Mutating a nanobody against the sulfur relay protein TusB/DsrH

The target is the sulfur relay protein TusB/DsrH from Methylococcales.

Target sequence: MLHLVFQSPIETAILERSDSGDVIVFLENSVLRILQKGALSDSLSRQLTTNRLCVLSDDISVRGIMAEELVKGIEVIDYAELVDLTIKNTVIQSWC

Starting nanobody, numbered sequentially rather than by an antibody scheme: EVQLVESGGGLVQAGGSLRLSCVASGIEFIMVVRAWYRQPPGNERDWVATIWYEHDWDADSVKGRFTVSRDNAKNTLYLQMNSLEPEDTATYYCWDFSKVIWGQGTLVTVSS

All structures and binding outcomes described here are computed predictions, not laboratory measurements.

What does Phe97Asn do in the nanobody's CDR3 loop? By the model, it makes binding far less likely, so the starting design remains the baseline. Phe97 rests against the target's Leu4 and Thr86 and forms a backbone hydrogen bond to Ser94. With asparagine, the nanobody cannot be placed reliably on the target, which suggests that a small polar amide is a poor substitute for the nonpolar ring.

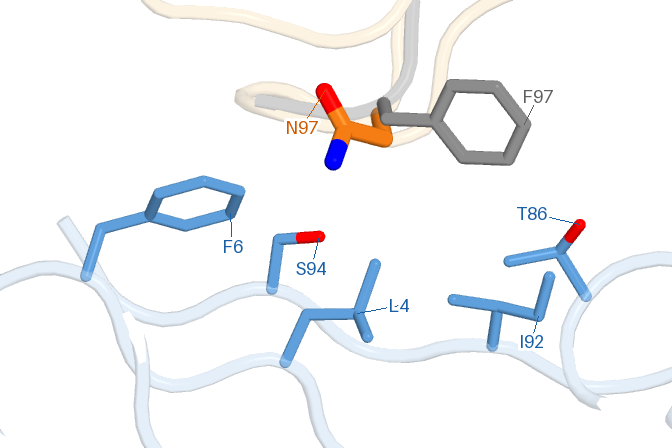
Phe97Asn is overlaid on the baseline's pose near Leu4, Thr86 and Ser94, with the old side chain in gray, the new one in orange and target residues in blue. Here and below, any dashes link polar atoms that lie close in one sampled model; the text counts only contacts that most of the models share.

How does Phe97Ile fare at the same position? This candidate is predicted to be about as likely to bind as the baseline and is not adopted. Isoleucine keeps the contacts with the target's Leu4 and Thr86 and the backbone bond to Ser94, while the nanobody's Trp95 gains contact with target Ile92. Position 97 apparently needs nonpolar bulk more than an aromatic ring.

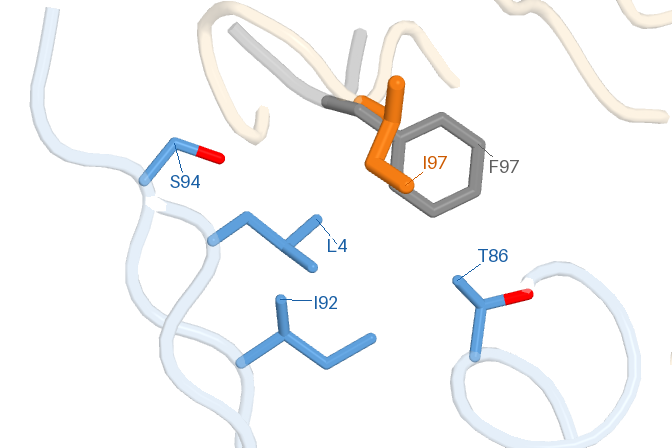
Phe97Ile is shown with target residues Leu4, Thr86, Ile92 and Ser94.

What comes of Glu28Gly + Trp52Ile, in CDR1 and CDR2? The model finds this pair more likely to bind, and both mutations enter the baseline. The nanobody's residue 28 has no lasting contact with the target in either form. At 52, tryptophan meets the target's Leu27, Tyr79 and Leu82, whereas isoleucine meets Tyr79, Leu82 and Val83. The nanobody's Ile30 and Val32 also reach target Phe6, and Val32 touches the target's own Glu28. Smaller side chains may let CDR1 settle closer, but neither mutation can be credited alone.

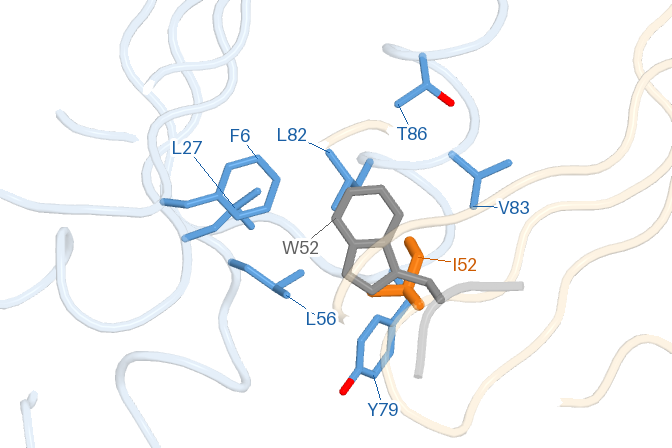
Trp52Ile is shown among target residues including Leu27, Tyr79, Leu82 and Val83.

What about Val33Tyr in CDR1? Binding becomes more likely in the model, and the tyrosine is kept. Valine only grazes the target's Leu82, while tyrosine lies against Phe6 and Glu28 and hydrogen-bonds to that glutamate. A ring tipped with a hydroxyl seems well suited to these aromatic and acidic neighbors. Elsewhere, the nanobody's Trp95 and Ser98 pick up target Ile92 and Phe6, respectively, while its Val32 leaves Phe6 and Glu28 and its Ile52 leaves Leu82.

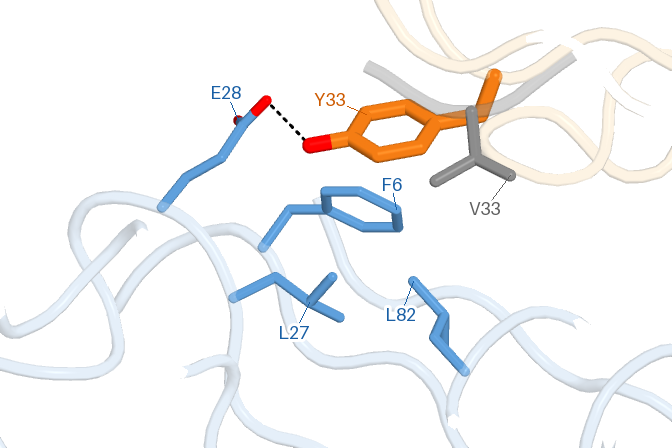
Val33Tyr is shown with target residues Phe6, Leu27, Glu28 and Leu82.

Does Lys99Asn in CDR3 make a difference? The predicted chance of binding hardly moves, so lysine stays. It only brushes the target's Cys96, and asparagine finds no consistent partner, so there seems to be little at stake.

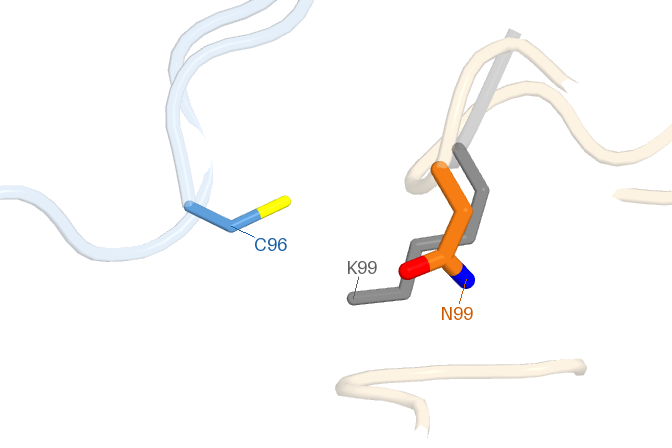
Lys99Asn is shown beside the target's Cys96.

What happens with Val100Asn, one step along CDR3? This candidate is more likely to bind, by the model, and becomes the baseline. Valine sits against the target's Ser94, whereas asparagine hydrogen-bonds to the backbone of Ile92 in the same strand. An exposed strand backbone offers polar groups that an amide can pair with and valine's side chain cannot, which plausibly explains the gain.

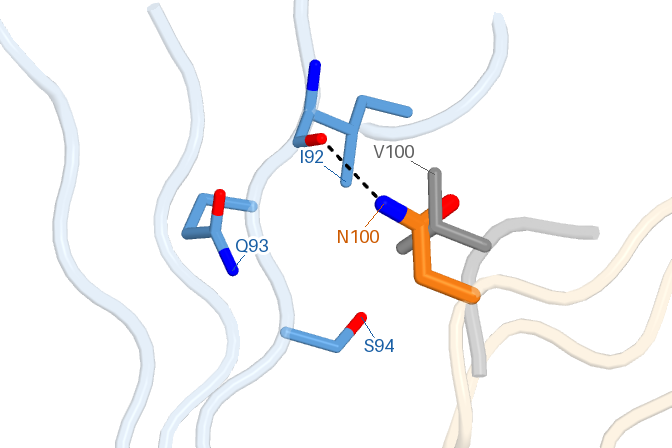
Val100Asn is shown with target residues Ile92, Gln93 and Ser94.

How does the design respond to Ser98Ala in CDR3? The model rates it about equally likely to bind, and serine is retained. Both residues touch the target's Phe6, so the serine hydroxyl appears unnecessary for that contact.

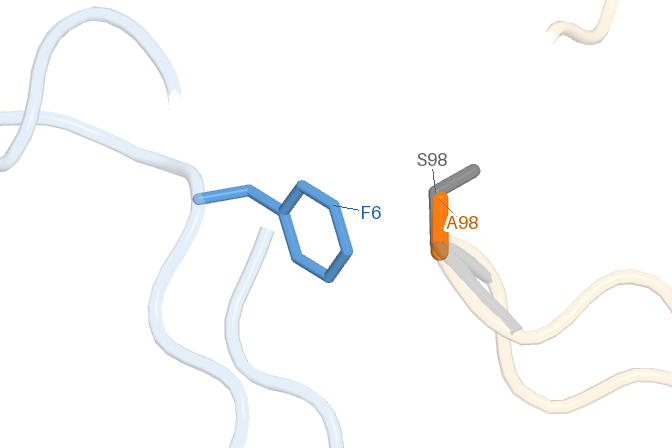
Ser98Ala is shown beside the target's Phe6.

What is the effect of Thr50Arg in CDR2? Binding is predicted to be far less likely, and the mutation is dropped. Threonine nestles against Val83 on a target helix, but the arginine candidate yields no trustworthy arrangement of the complex. A long, charged side chain probably cannot fit where a compact one meets this nonpolar surface.

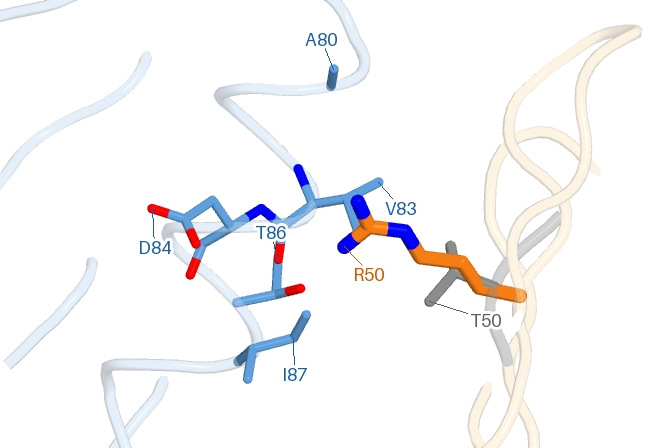
Thr50Arg is overlaid on the baseline's pose near target residues Ala80, Val83, Asp84 and Ile87.

What does Tyr33Ile do in CDR1? It leaves the nanobody much less likely to bind in the model, so tyrosine remains. Isoleucine gives up the contacts with the target's Phe6 and Glu28, including the hydrogen bond, and only skims Leu4, Leu27 and Leu82. The nanobody's Trp95 also loses target Thr86. Like the original valine, isoleucine seems to lack the reach and polar tip that serve this position.

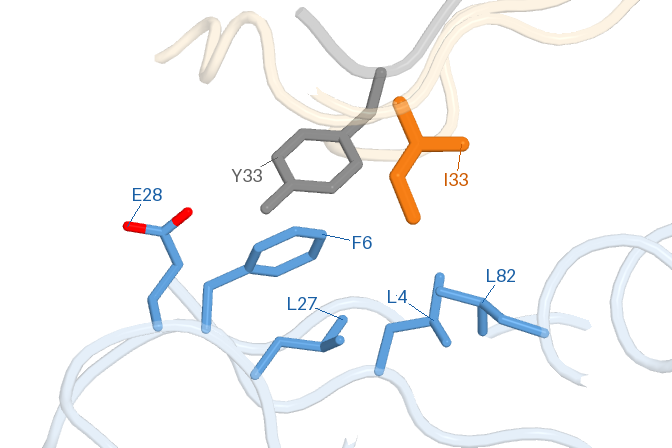
Tyr33Ile is shown with target residues Leu4, Phe6, Leu27, Glu28 and Leu82.

How does Phe97Met in CDR3 compare with the baseline? The model judges it more likely to bind, and methionine is carried forward. It preserves the contacts with the target's Leu4 and Thr86 and the backbone bond to Ser94, and adds Phe6 and Leu82, although the nanobody's His55 loses target Tyr79. A flexible nonpolar chain may follow this surface more closely than a rigid ring or branched isoleucine can.

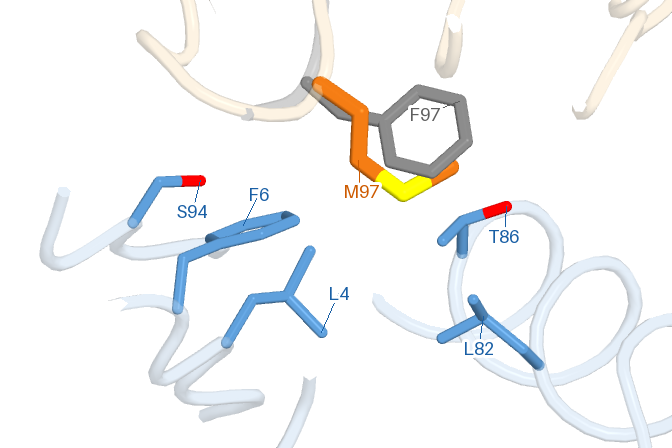
Phe97Met is shown with target residues Leu4, Phe6, Leu82, Thr86 and Ser94.

What follows from Ile30Ser in CDR1? The computed likelihood of binding is much the same, and the baseline stands. Isoleucine touches the target's Phe6, Glu28 and Cys96, while serine holds no regular contact. The contacts do not explain why this loss costs so little.

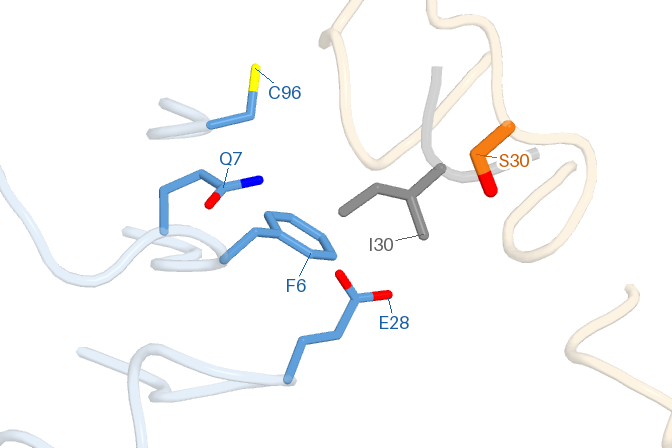
Ile30Ser is shown with target residues Phe6, Gln7, Glu28 and Cys96.

What about Asn100Phe in CDR3? By the model, this candidate is less likely to bind, so asparagine stays. Phenylalanine leans on the target's Ile92, but its side chain cannot hydrogen-bond to the backbone there. The nanobody's His55 regains target Tyr79 without making up the difference. Together with the earlier valine, this suggests that the polar bond is worth more here than nonpolar contact.

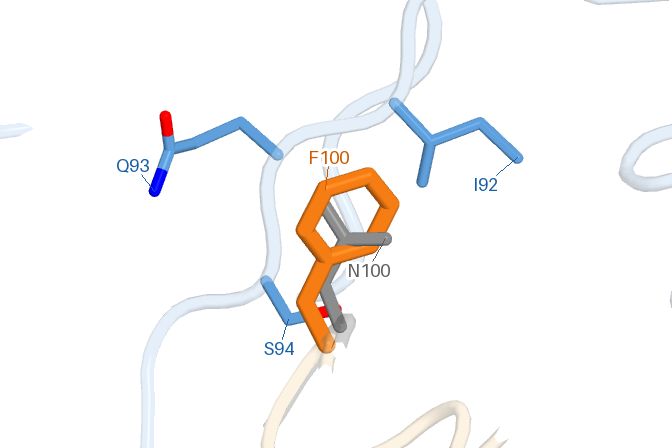
Asn100Phe is shown with target residues Ile92, Gln93 and Ser94.

Does Ser98Ile in CDR3 change the prediction? Binding is about as likely as before, by the model, and the mutation is set aside. Isoleucine keeps serine's contact with the target's Phe6 and adds Cys96. Meanwhile, the nanobody's His55 gains target Tyr79 and its Met97 loses target Leu82, so the changes may offset one another.

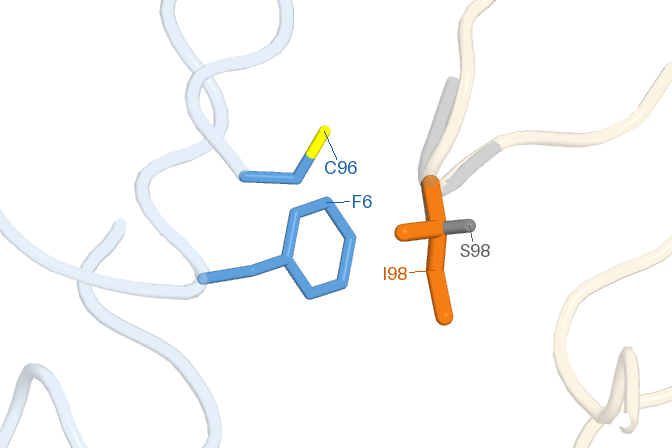
Ser98Ile is shown with target residues Phe6 and Cys96.

What do Met97His + Ser98Tyr do together in CDR3? They make binding far less likely in the model, and neither is kept. Histidine retains the target's Leu4 and Thr86 and the backbone bond to Ser94, but loses Phe6 and Leu82. Tyrosine at 98 keeps target Phe6 and adds Cys96, and the nanobody's His55 regains target Tyr79. A polar residue at 97 is a reasonable suspect, given the asparagine result, though the bulky tyrosine could also contribute.

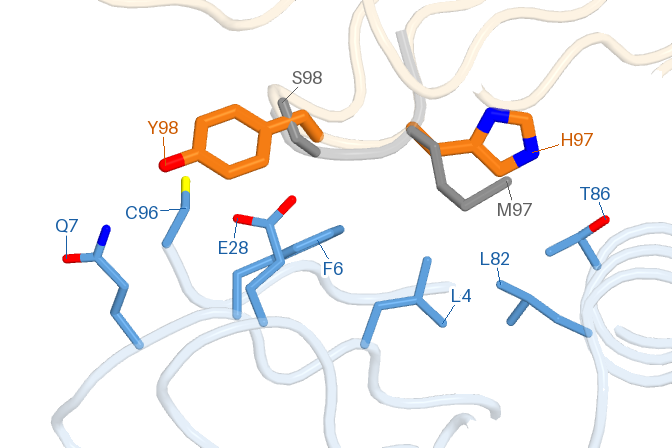
Met97His + Ser98Tyr is shown among target residues including Leu4, Phe6, Leu82, Thr86 and Cys96.

How does Ile52Asp + Trp57Phe fare in CDR2? The model finds it much less likely to bind, leaving the baseline unchanged. Aspartate still touches the target's Tyr79, but brings a negative charge close to the target's Asp58. Phenylalanine at 57 keeps target Ala80 and Val83 and loses Tyr79. The nanobody's Tyr33 trades target Glu28, hydrogen bond included, for Tyr79, while its Tyr53 loses Tyr79. Charge repulsion and the smaller ring may both matter, and their effects cannot be separated.

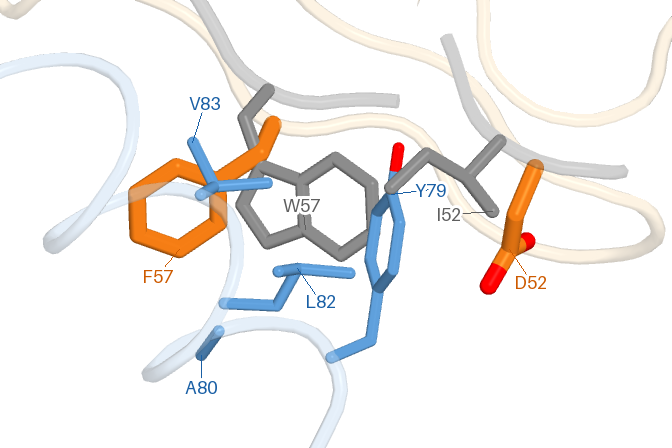
Ile52Asp + Trp57Phe is shown with target residues Tyr79, Ala80, Leu82 and Val83.

What happens with Ile30Leu in CDR1? The candidate is roughly as likely to bind, by the model, and isoleucine stays. Leucine keeps the target's Phe6 but not Glu28 or Cys96, and the nanobody's Met97 loses target Leu82. As with serine, the contacts at position 30 appear to count for little.

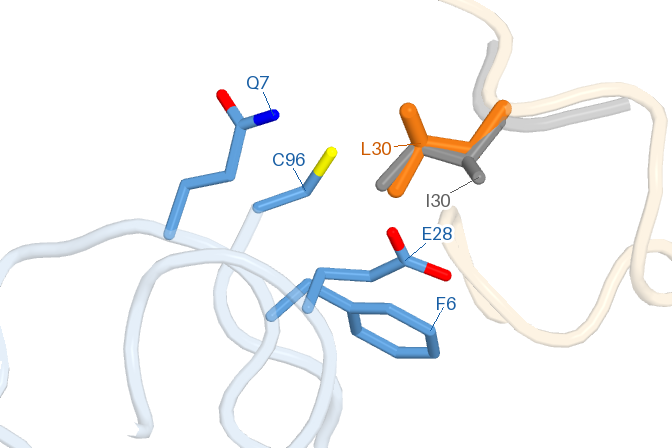
Ile30Leu is shown with target residues Phe6, Gln7, Glu28 and Cys96.

Which design comes out best overall? It carries Glu28Gly + Val33Tyr + Trp52Ile + Phe97Met + Val100Asn. The model finds it far more likely to bind than the starting nanobody and predicts its interface with confidence.

Final sequence: EVQLVESGGGLVQAGGSLRLSCVASGIGFIMVYRAWYRQPPGNERDWVATIIYEHDWDADSVKGRFTVSRDNAKNTLYLQMNSLEPEDTATYYCWDMSKNIWGQGTLVTVSS

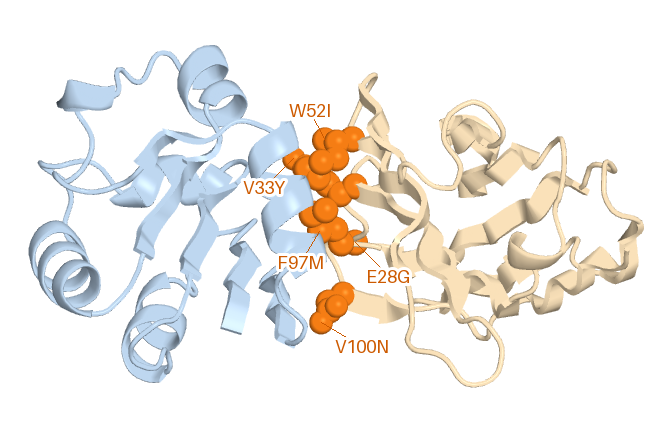
The final complex is shown with the target in pale blue, the nanobody in pale orange and the side chains that differ from the start as orange spheres.

What does this target want from a binder? The predictions favor nonpolar coverage of its Leu4, Phe6 and the helix from Tyr79 to Ile87, with hydrogen bonds to its Glu28 and the strand holding Ile92 and Ser94. On the nanobody, that means a flexible nonpolar methionine at 97, a tyrosine at 33 that reaches target Phe6 and Glu28, and an asparagine at 100 that bonds to the strand's backbone. The nanobody's Trp47, Thr50, Ile52 and Trp57 cover the helix, its Trp95 spans helix and strand, and its Tyr53 also bonds to target Glu28. Of these supporting positions, only 50 is tested alone.

The predictions tolerate the single mutations tried at nanobody positions 30, 98 and 99. They argue against polar residues at 97, short branched ones at 33, nonpolar ones at 100 and arginine at 50. On the weaker evidence of a paired mutation, they also disfavor an acidic residue at 52, near the target's Asp58, combined with a smaller ring at nanobody position 57.